The target is RNA polymerase subunit sigma-24 from Fluviicola.

Target sequence: MELELIKQCLKEDRRAQETFYKICYARFIGTASRYASSKEQAVFFFNLGFVKLLLNLNQFNTENPFDYWAKRVLINTILNELKKEKREQEKVLITDDWNSISVNYNDTEYEEELKAKMELIKEKVQFLPPMTKNVFNLYAIDGYKHHEIASMLDINENTSMWHYSDAKKKIRKLLELN

Starting minibinder: SKLPEKVLEKMVEKARKKLKPGEKPEELVERVKEALRKAKSIYEIIKIVSPLAAEAPDEAKEFMIYVMLQ

Co-folded model of the target and the binder:
């Protein structure tokens, strides 16, 4: 993310904010989709996260990678929304069509094979229990440590480690089709 | 203003799957407009628009940019 674009967004330049939205959507909609149970929920999560990005953009430390800071803002927003939805007890599981928001950055055959394998993993992750799914996404994909996950999900560190181990076992079985 | 309304109408046109049984597109537009008038926060606006955004992503991006830049 260019620092000049960030500076212009901080000055509330409308064209800069539009460009910023489009770039963030392309970069982070895939992250939002991993926590969502539907295409609609993924877009909702992204839009909530984007508002938080704009509101907190003045707190971004330019010495740090923007994408890592922005992903942390987005994921925190998503997890808070998931907690709210659980309390409201809307539909427990909707996995009809969660798949199709992907961002293709790669043209090589190797990268296409890796991407295909990642899509298969994403499919199997959707069948995990919600806590196990969230721990897998946070640890294996988004790079959080177990003590961070414990704080974010209001569980203890050993429970986070157990969920990750359980997720690996379940995904491995589903991929190998024993 | 005129631009948000035209964008909203285009979103609804593409989001026919969100019509209730027997509902016409113009009735969905009015239902969404009424919900937006009652919305008291950006969170509520995002909640109203995001289901339409799944079916009309380009129009939803334009609408969300307008809402966020008020």
């Amino acid at each position: 993310m260019e620092l000049e674009l960030i500076k212009q967004c901080l000055k509330e330049d409308r064209r800069a904010q539009e460009t910023f939205y489009k770039i963030c959507y392309a970069r982070f909609i895939g992250t939002a989709s991993r926590y969502a149970s539907s295409k609609e929920q993924a877009v909702f999560f992204f839009n909530l996260g984007f508002v938080k990005l704009l509101l907190n953009l003045n707190q971004f430390n330019t010495e740090n990678p923007f994408d890592y800071w922005a992903k942390r803002v987005l994921i925190n927003t998503i997890l808070n929304e998931l907690k709210k939805e659980k309390r409201e007890q809307e539909k427990v599981l909707i996995t009809d069509d969660w798949n199709s928001i992907s961002v293709n950055y790669n043209d090589t055959e190797y990268e296409e094979e890796l991407k295909a394998k990642m899509e298969l993993i994403k499919e199997k992750v959707q069948f995990l229990p919600p806590m196990t799914k969230n721990v897998f996404n946070l640890y294996a994909i988004d790079g959080y440590k177990h003590h961070e996950i414990a704080s974010m999900l209001d569980i203890n560190e050993n429970t986070s480690m157990w969920h990750y181990s359980d997720a690996k076992k379940k995904i491995r079985k589903l991929l190998e089709l024993n | 203003s005129k631009l948000p309304e035209k964008v909203l109408e285009k979103m609804v046109e593409k989001a026919r799957k969100k019509l209730k049984p027997g509902e016409k597109p113009e009735e969905l537009v009015e239902r969404v407009k009424e919900a937006l008038r009652k919305a008291k926060s950006i969170y509520e606006i995002i909640k109203i628009v995001s289901p339409l955004a799944a079916e009309a992503p380009d129009e939803a991006k334009e609408f969300m940019i307008y809402v966020m830049l008020q």

All structures here are generated by a model, and every effect on binding is predicted from those structures rather than measured.

The first candidate is Y43W/K47I/P51R, in the binder's third helix. Tyr43 lies against the target's Phe44 and Leu48 and hydrogen-bonds to its Glu81, Lys47 also rests on Phe44, and Pro51 only grazes the target's Glu40. The candidate is predicted to bind more weakly than the starting design, which remains the incumbent, the best so far. The model cannot place the mutant reliably, so its contacts are unknown.

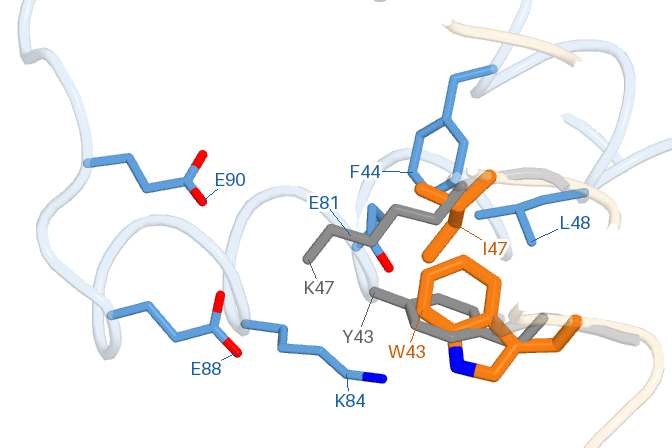
Y43W and K47I overlaid on the incumbent's pose near target Phe44, Leu48 and Glu81, with old side chains gray, new ones orange and target residues blue. Throughout, dashed lines are the polar contacts of just the one model drawn; the description keeps to bonds found in a majority of the models.

Y43F/K47N removes the hydroxyl from the tyrosine bonded to target Glu81 and shortens the side chain covering target Phe44. Predicted affinity falls, and no dependable pose emerges. Phenylalanine cannot make that hydrogen bond and asparagine offers little nonpolar surface, so either could be responsible.

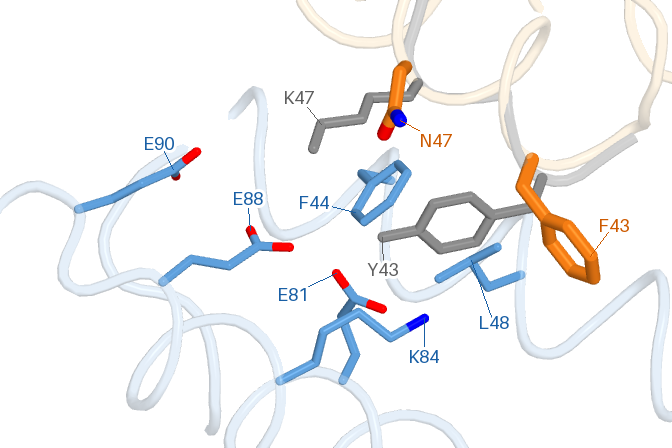
Y43F and K47N overlaid on the incumbent's pose by target Phe44, Leu48 and Glu81.

I46Q/A54L alters two other positions on this helix. Ile46 nestles among the target's Phe44, Asn47 and Leu48, while Ala54 meets its Lys39 and Glu40, with a backbone hydrogen bond to Lys39. The result is a predicted loss, with the binder's placement uncertain. Glutamine may be too polar for its surroundings, or leucine too large for such a close approach.

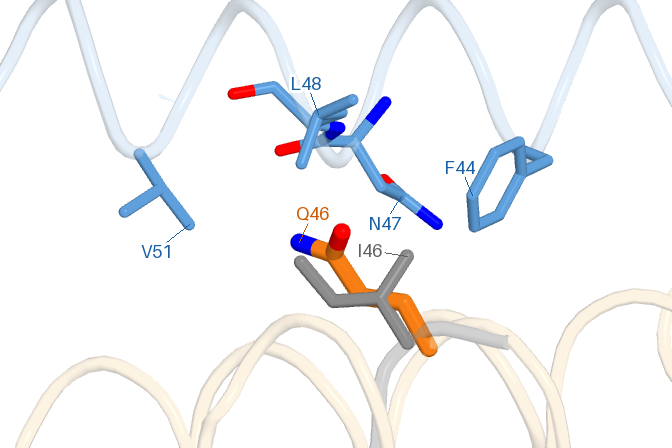
I46Q beside target Phe44, Asn47, Leu48 and Val51.

Y43F/M68Q again removes the hydroxyl near target Glu81, and also replaces the fourth-helix methionine touching the target's Tyr21, Phe50 and Val51. It comes out behind in the prediction. With no trustworthy pose, the costs of the two mutations cannot be separated.

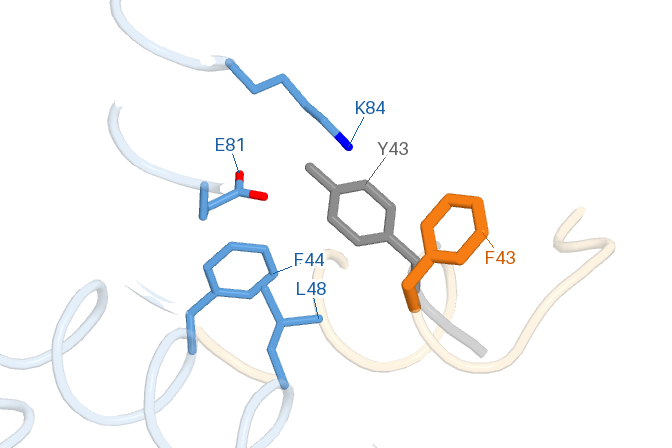
Y43F overlaid on the incumbent's pose near target Phe44, Leu48 and Glu81.

In Y43E/P51Y/M68Q, the binder gives up the same tyrosine and methionine, along with the proline at the edge of target Glu40. Binding is predicted to be weaker, and the geometry is unresolved. A glutamate at position 43 would bring negative charge toward target Glu81, a plausible source of repulsion.

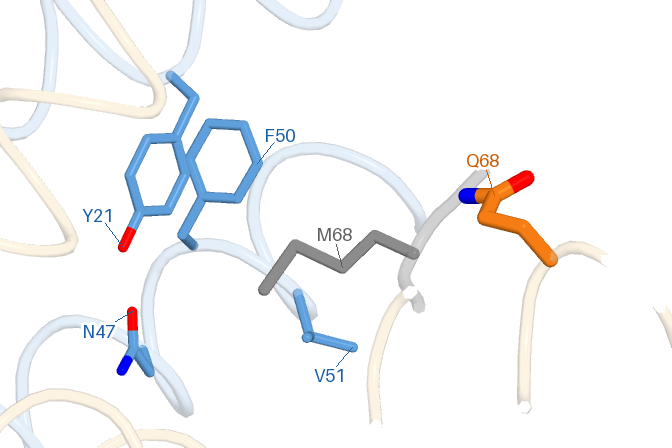
M68Q overlaid on the incumbent's pose by target Tyr21, Phe50 and Val51.

P51E/M64L changes that lightly engaged proline and Met64, which leans on the target's Tyr21 and Asn47. Predicted affinity drops, and the model settles on no reliable arrangement. The new glutamate might repel target Glu40, though the leucine could also contribute.

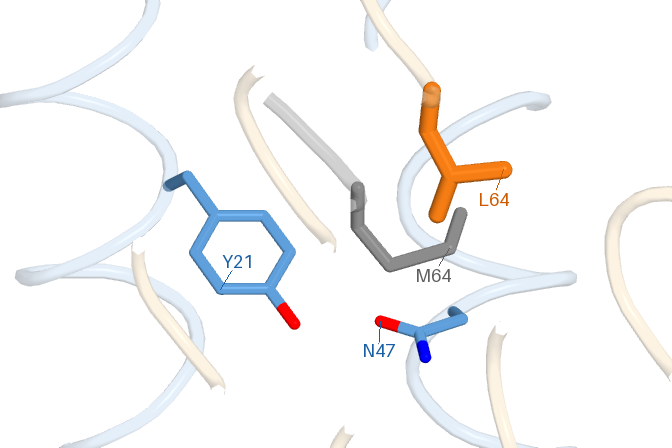
M64L next to target Tyr21 and Asn47.

K47E/M68H reverses the charge lying over target Phe44 and puts a ring in place of the methionine against target Tyr21, Phe50 and Val51. This is a predicted loss, again without a credible pose. The target's Glu85 and Glu88 lie near binder position 47 and may make an acid unwelcome there.

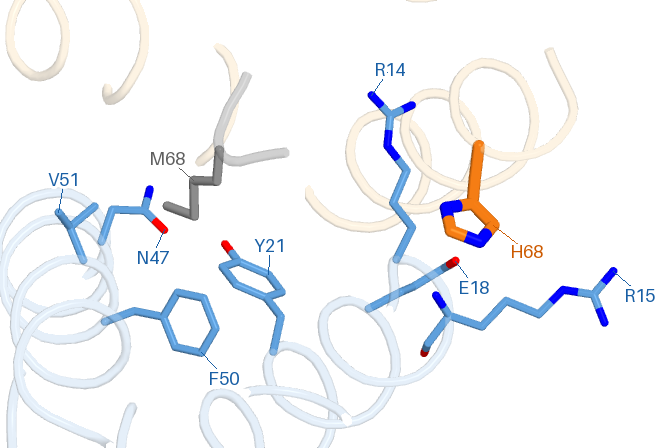
M68H overlaid on the incumbent's pose near target Tyr21, Phe50 and Val51.

K18M/I46A/K61Y spans three parts of the binder. Lys18, in a loop, forms a salt bridge with target Glu40, Ile46 sits against target Phe44, Asn47 and Leu48, and Lys61 lies along target Tyr21 and Tyr25. The candidate is predicted to bind more weakly and cannot be positioned with confidence. Losing the salt bridge or leaving a gap at position 46 could each account for this.

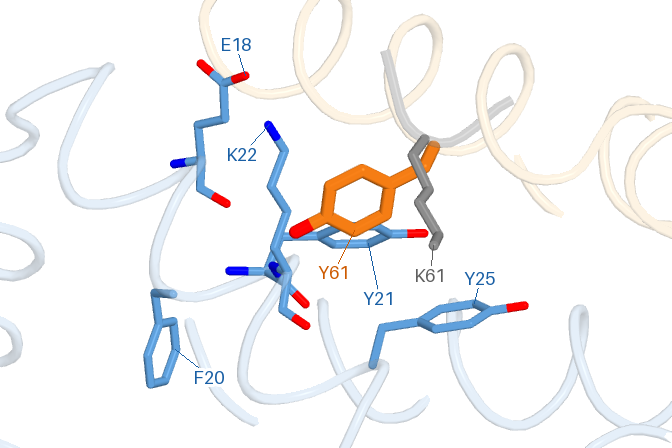
K61Y overlaid on the incumbent's pose by target Tyr21, Lys22 and Tyr25.

I65E/M68L/L69D reworks the fourth helix, where Ile65 touches the target's Glu18 and Tyr21, Met68 its Tyr21, Phe50 and Val51, and Leu69 its Arg14 and Gln17. The prediction puts it behind the incumbent, with no well-defined complex. Trading nonpolar side chains for acids, one of them beside target Glu18, may be the cost.

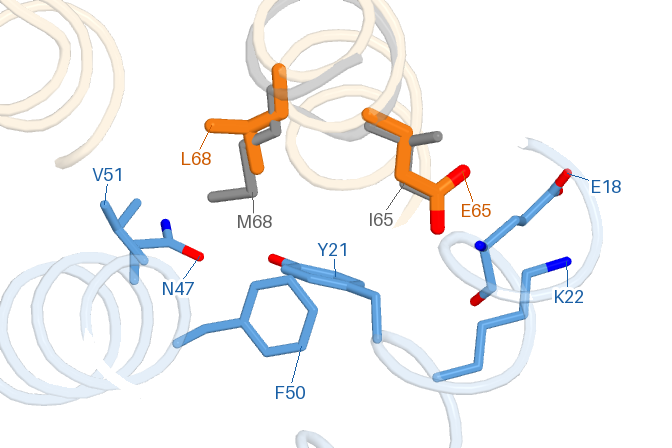
M68L and I65E overlaid on the incumbent's pose near target Glu18, Tyr21, Phe50 and Val51.

L3K changes a leucine in the binder's first helix that has no consistent contact with the target. Predicted affinity rises, and this candidate becomes the incumbent. Lys3 has no persistent partner either, so the contacts do not explain the gain.

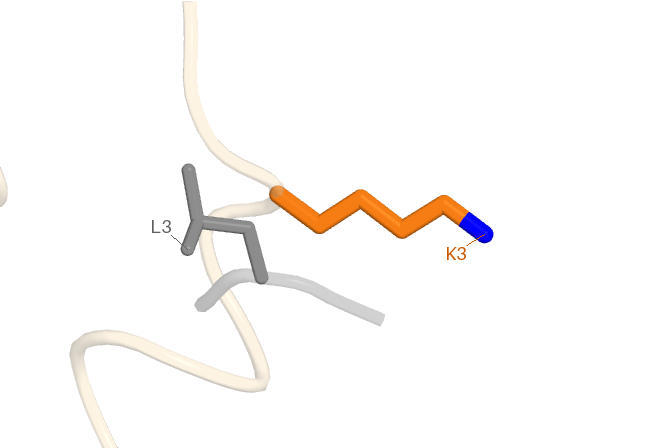
L3K, with no target residue close enough to be drawn.

Y43W/I46L/S50W changes neighboring turns of the third helix. Tyr43 still hydrogen-bonds to target Glu81, Ile46 contacts target Phe44, Asn47, Leu48 and Val51, and Ser50 fits against target Val43 and Phe44 while hydrogen-bonding to Asn47. The predicted loss is large, and no convincing pose is found. Tryptophan may simply be too big for the space serine occupies.

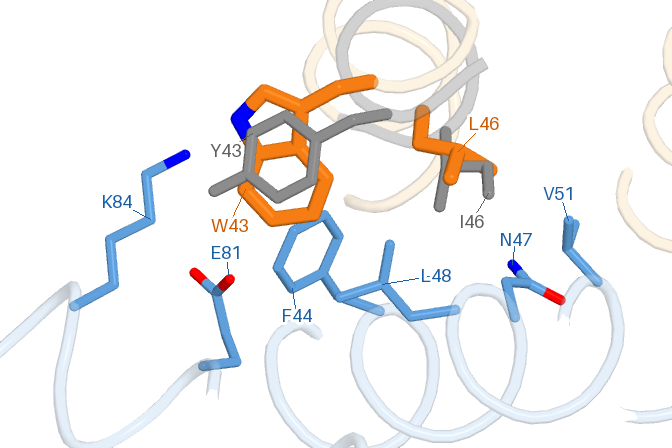
Y43W and I46L overlaid on the incumbent's pose by target Phe44, Asn47, Leu48 and Glu81.

Y43F/A54E/K61R replaces the tyrosine bonded to target Glu81, the alanine against target Lys39, Glu40 and Val43, and the lysine on target Tyr21. It is predicted to bind much more weakly, and its placement is unreliable. Besides the missing hydroxyl, a glutamate crowded next to target Glu40 is a reasonable suspect.

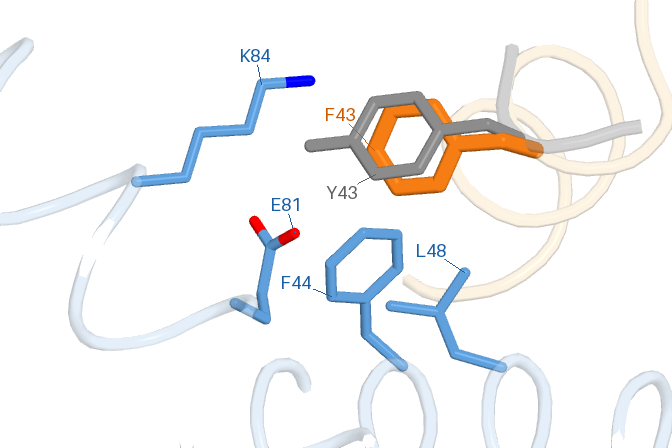
Y43F overlaid on the incumbent's pose beside target Phe44, Leu48 and Glu81.

Y43R/K61M/M68R swaps Tyr43, with its contacts to target Phe44, Leu48 and Glu81, together with Lys61 on target Tyr21 and Met68 on target Phe50 and Val51. The candidate comes out far ahead in the prediction and takes over as the incumbent. Arg43 keeps contact with Leu48 and forms a salt bridge with Glu81, despite the nearby positive charge of target Lys84. Met61 spreads across the target's Glu18, Tyr21 and Lys22, and Arg68 reaches its Leu54 and makes a salt bridge with its Glu12. Meanwhile binder Ser50 loses its Val43 contact and its hydrogen bond to Asn47, and Lys3 comes near the like-charged target Arg14.

Arginine probably suits both sites because its long stem can lie on nonpolar surface while its tip pairs with an acid, a combination the earlier replacements there lack. Still, no one mutation can be credited with the gain.

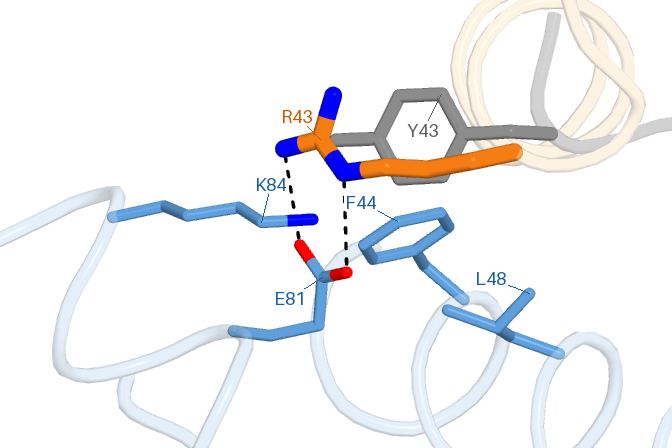
Y43R among target Phe44, Leu48, Glu81 and Lys84.

P4I/M64I pairs a change at Pro4, which has no lasting target contact, with one at Met64, now touching the target's Tyr21, Asn47 and Phe50. It is predicted to bind more tightly, and both mutations are carried forward. Ile4 makes no steady contact, and Ile64 retains only Asn47. Elsewhere, binder Ile42 gains contact with target Val51 and Arg43 with target Phe44, while Arg68 no longer rests against target Glu12. The third helix may be seating better, but which mutation matters is unclear.

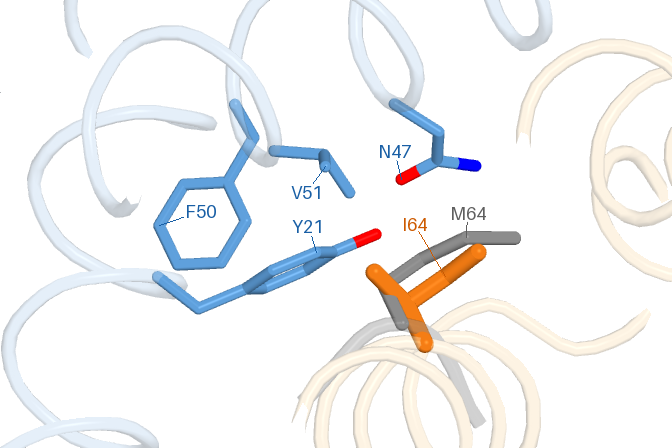
M64I near target Tyr21, Asn47, Phe50 and Val51.

I42L exchanges the binder isoleucine touching target Val51 for its isomer. Predicted affinity is essentially unchanged, so the incumbent stays. Leucine makes the same contact, suggesting that the branching pattern matters little here.

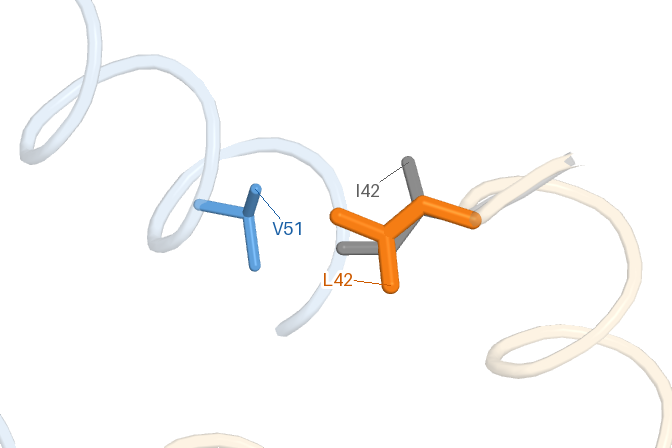
I42L beside target Val51.

K47R keeps the positive charge on the binder side chain lying over target Phe44. The prediction is about level, and the mutation is not kept. Arg47 preserves that contact and adds a salt bridge with target Glu85. An exposed ion pair may barely repay the cost of displacing water and ordering flexible side chains.

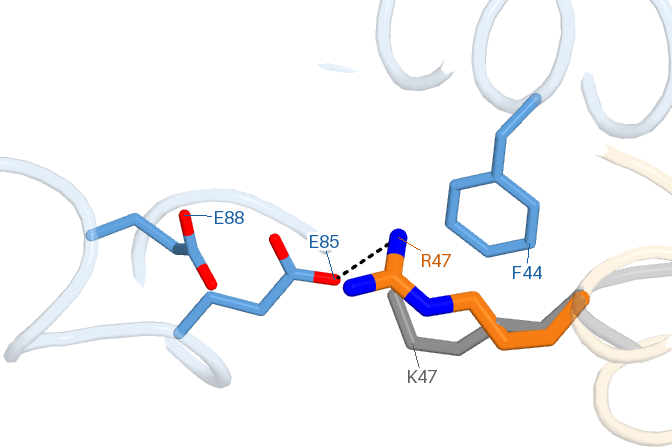
K47R with target Phe44, Glu85 and Glu88.

R43I/L69F replaces the arginine that covers target Phe44 and Leu48 and pairs with Glu81, plus the leucine now touching target Glu12. Predicted affinity falls sharply. Ile43 reaches only Leu48, while Phe69 contacts Glu12 and Gln17 of the target. Binder Lys18 regains its salt bridge with target Glu40, but Pro51 loses contact with that residue and Ala54 loses its backbone bond to target Lys39. The short, uncharged isoleucine is the likelier cause, although the two mutations are not tested apart.

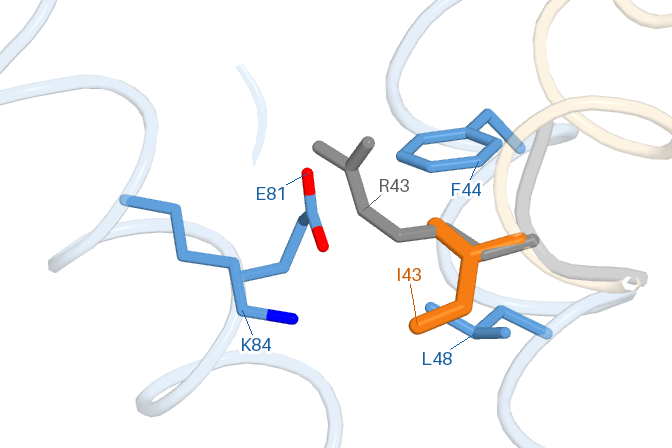
R43I near target Phe44, Leu48, Glu81 and Lys84.

S50F/I64Y/L69E changes the serine against target Phe44, the isoleucine against target Asn47 and the leucine against target Glu12. It comes out far behind in the prediction, without a reliable pose. The rings may crowd the interface, as suspected for tryptophan at position 50, and the glutamate may repel Glu12.

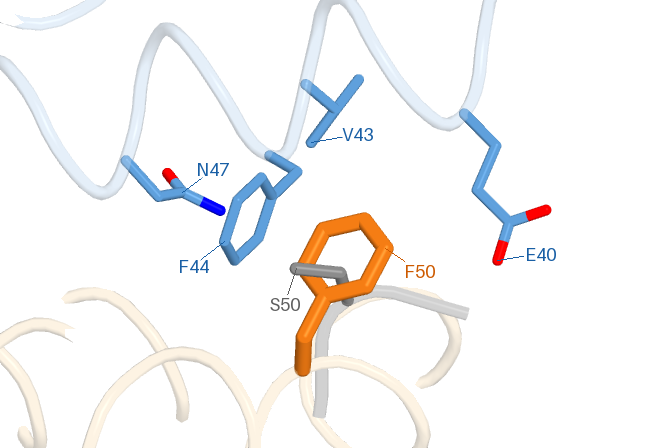
S50F by target Glu40, Val43, Phe44 and Asn47.

The best design overall carries L3K/P4I/Y43R/K61M/M64I/M68R. It has a confidently modelled interface and is predicted to bind far more tightly than the starting design.

Its sequence: SKKIEKVLEKMVEKARKKLKPGEKPEELVERVKEALRKAKSIREIIKIVSPLAAEAPDEAMEFIIYVRLQ

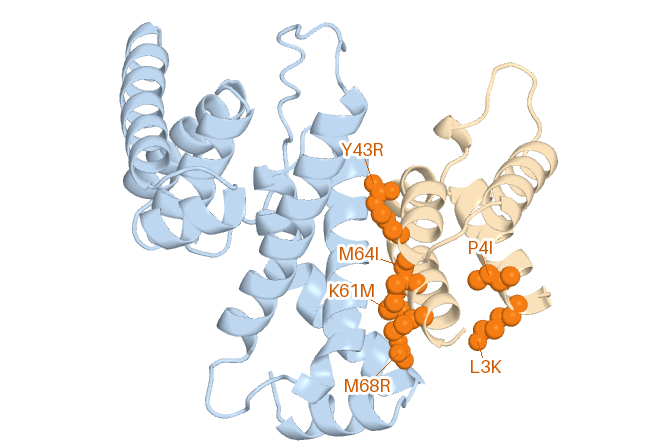
The whole final complex, with the target pale blue, the binder pale orange and side chains that differ from the start as orange spheres.

The predictions favor a binder whose third helix covers the target's Phe44, Leu48 and Val51. They favor arginine at binder position 43 to pair with target Glu81, isoleucine at 46, isoleucine or leucine at 42, and lysine or arginine at 47. The small Ser50 and Ala54 appear to allow a close approach, with the Ala54 backbone bonding to target Lys39.

On the fourth helix, the favored set is Met61 over target Tyr21, Ile64 by Asn47, Ile65 by Gln17 and Glu18, Arg68 by Leu54, and Leu69 by Glu12. Lys3, and Ile4 alongside Ile64, accompany predicted gains that direct contacts do not explain.

The predictions disfavor larger side chains at binder positions 50 and 54, polar or small ones at 46, aromatic or short replacements at 43, and acids facing the target's Glu12, Glu18, Glu40 or Glu81. These warnings all come from combined mutations, mostly without reliable poses, so each is tentative.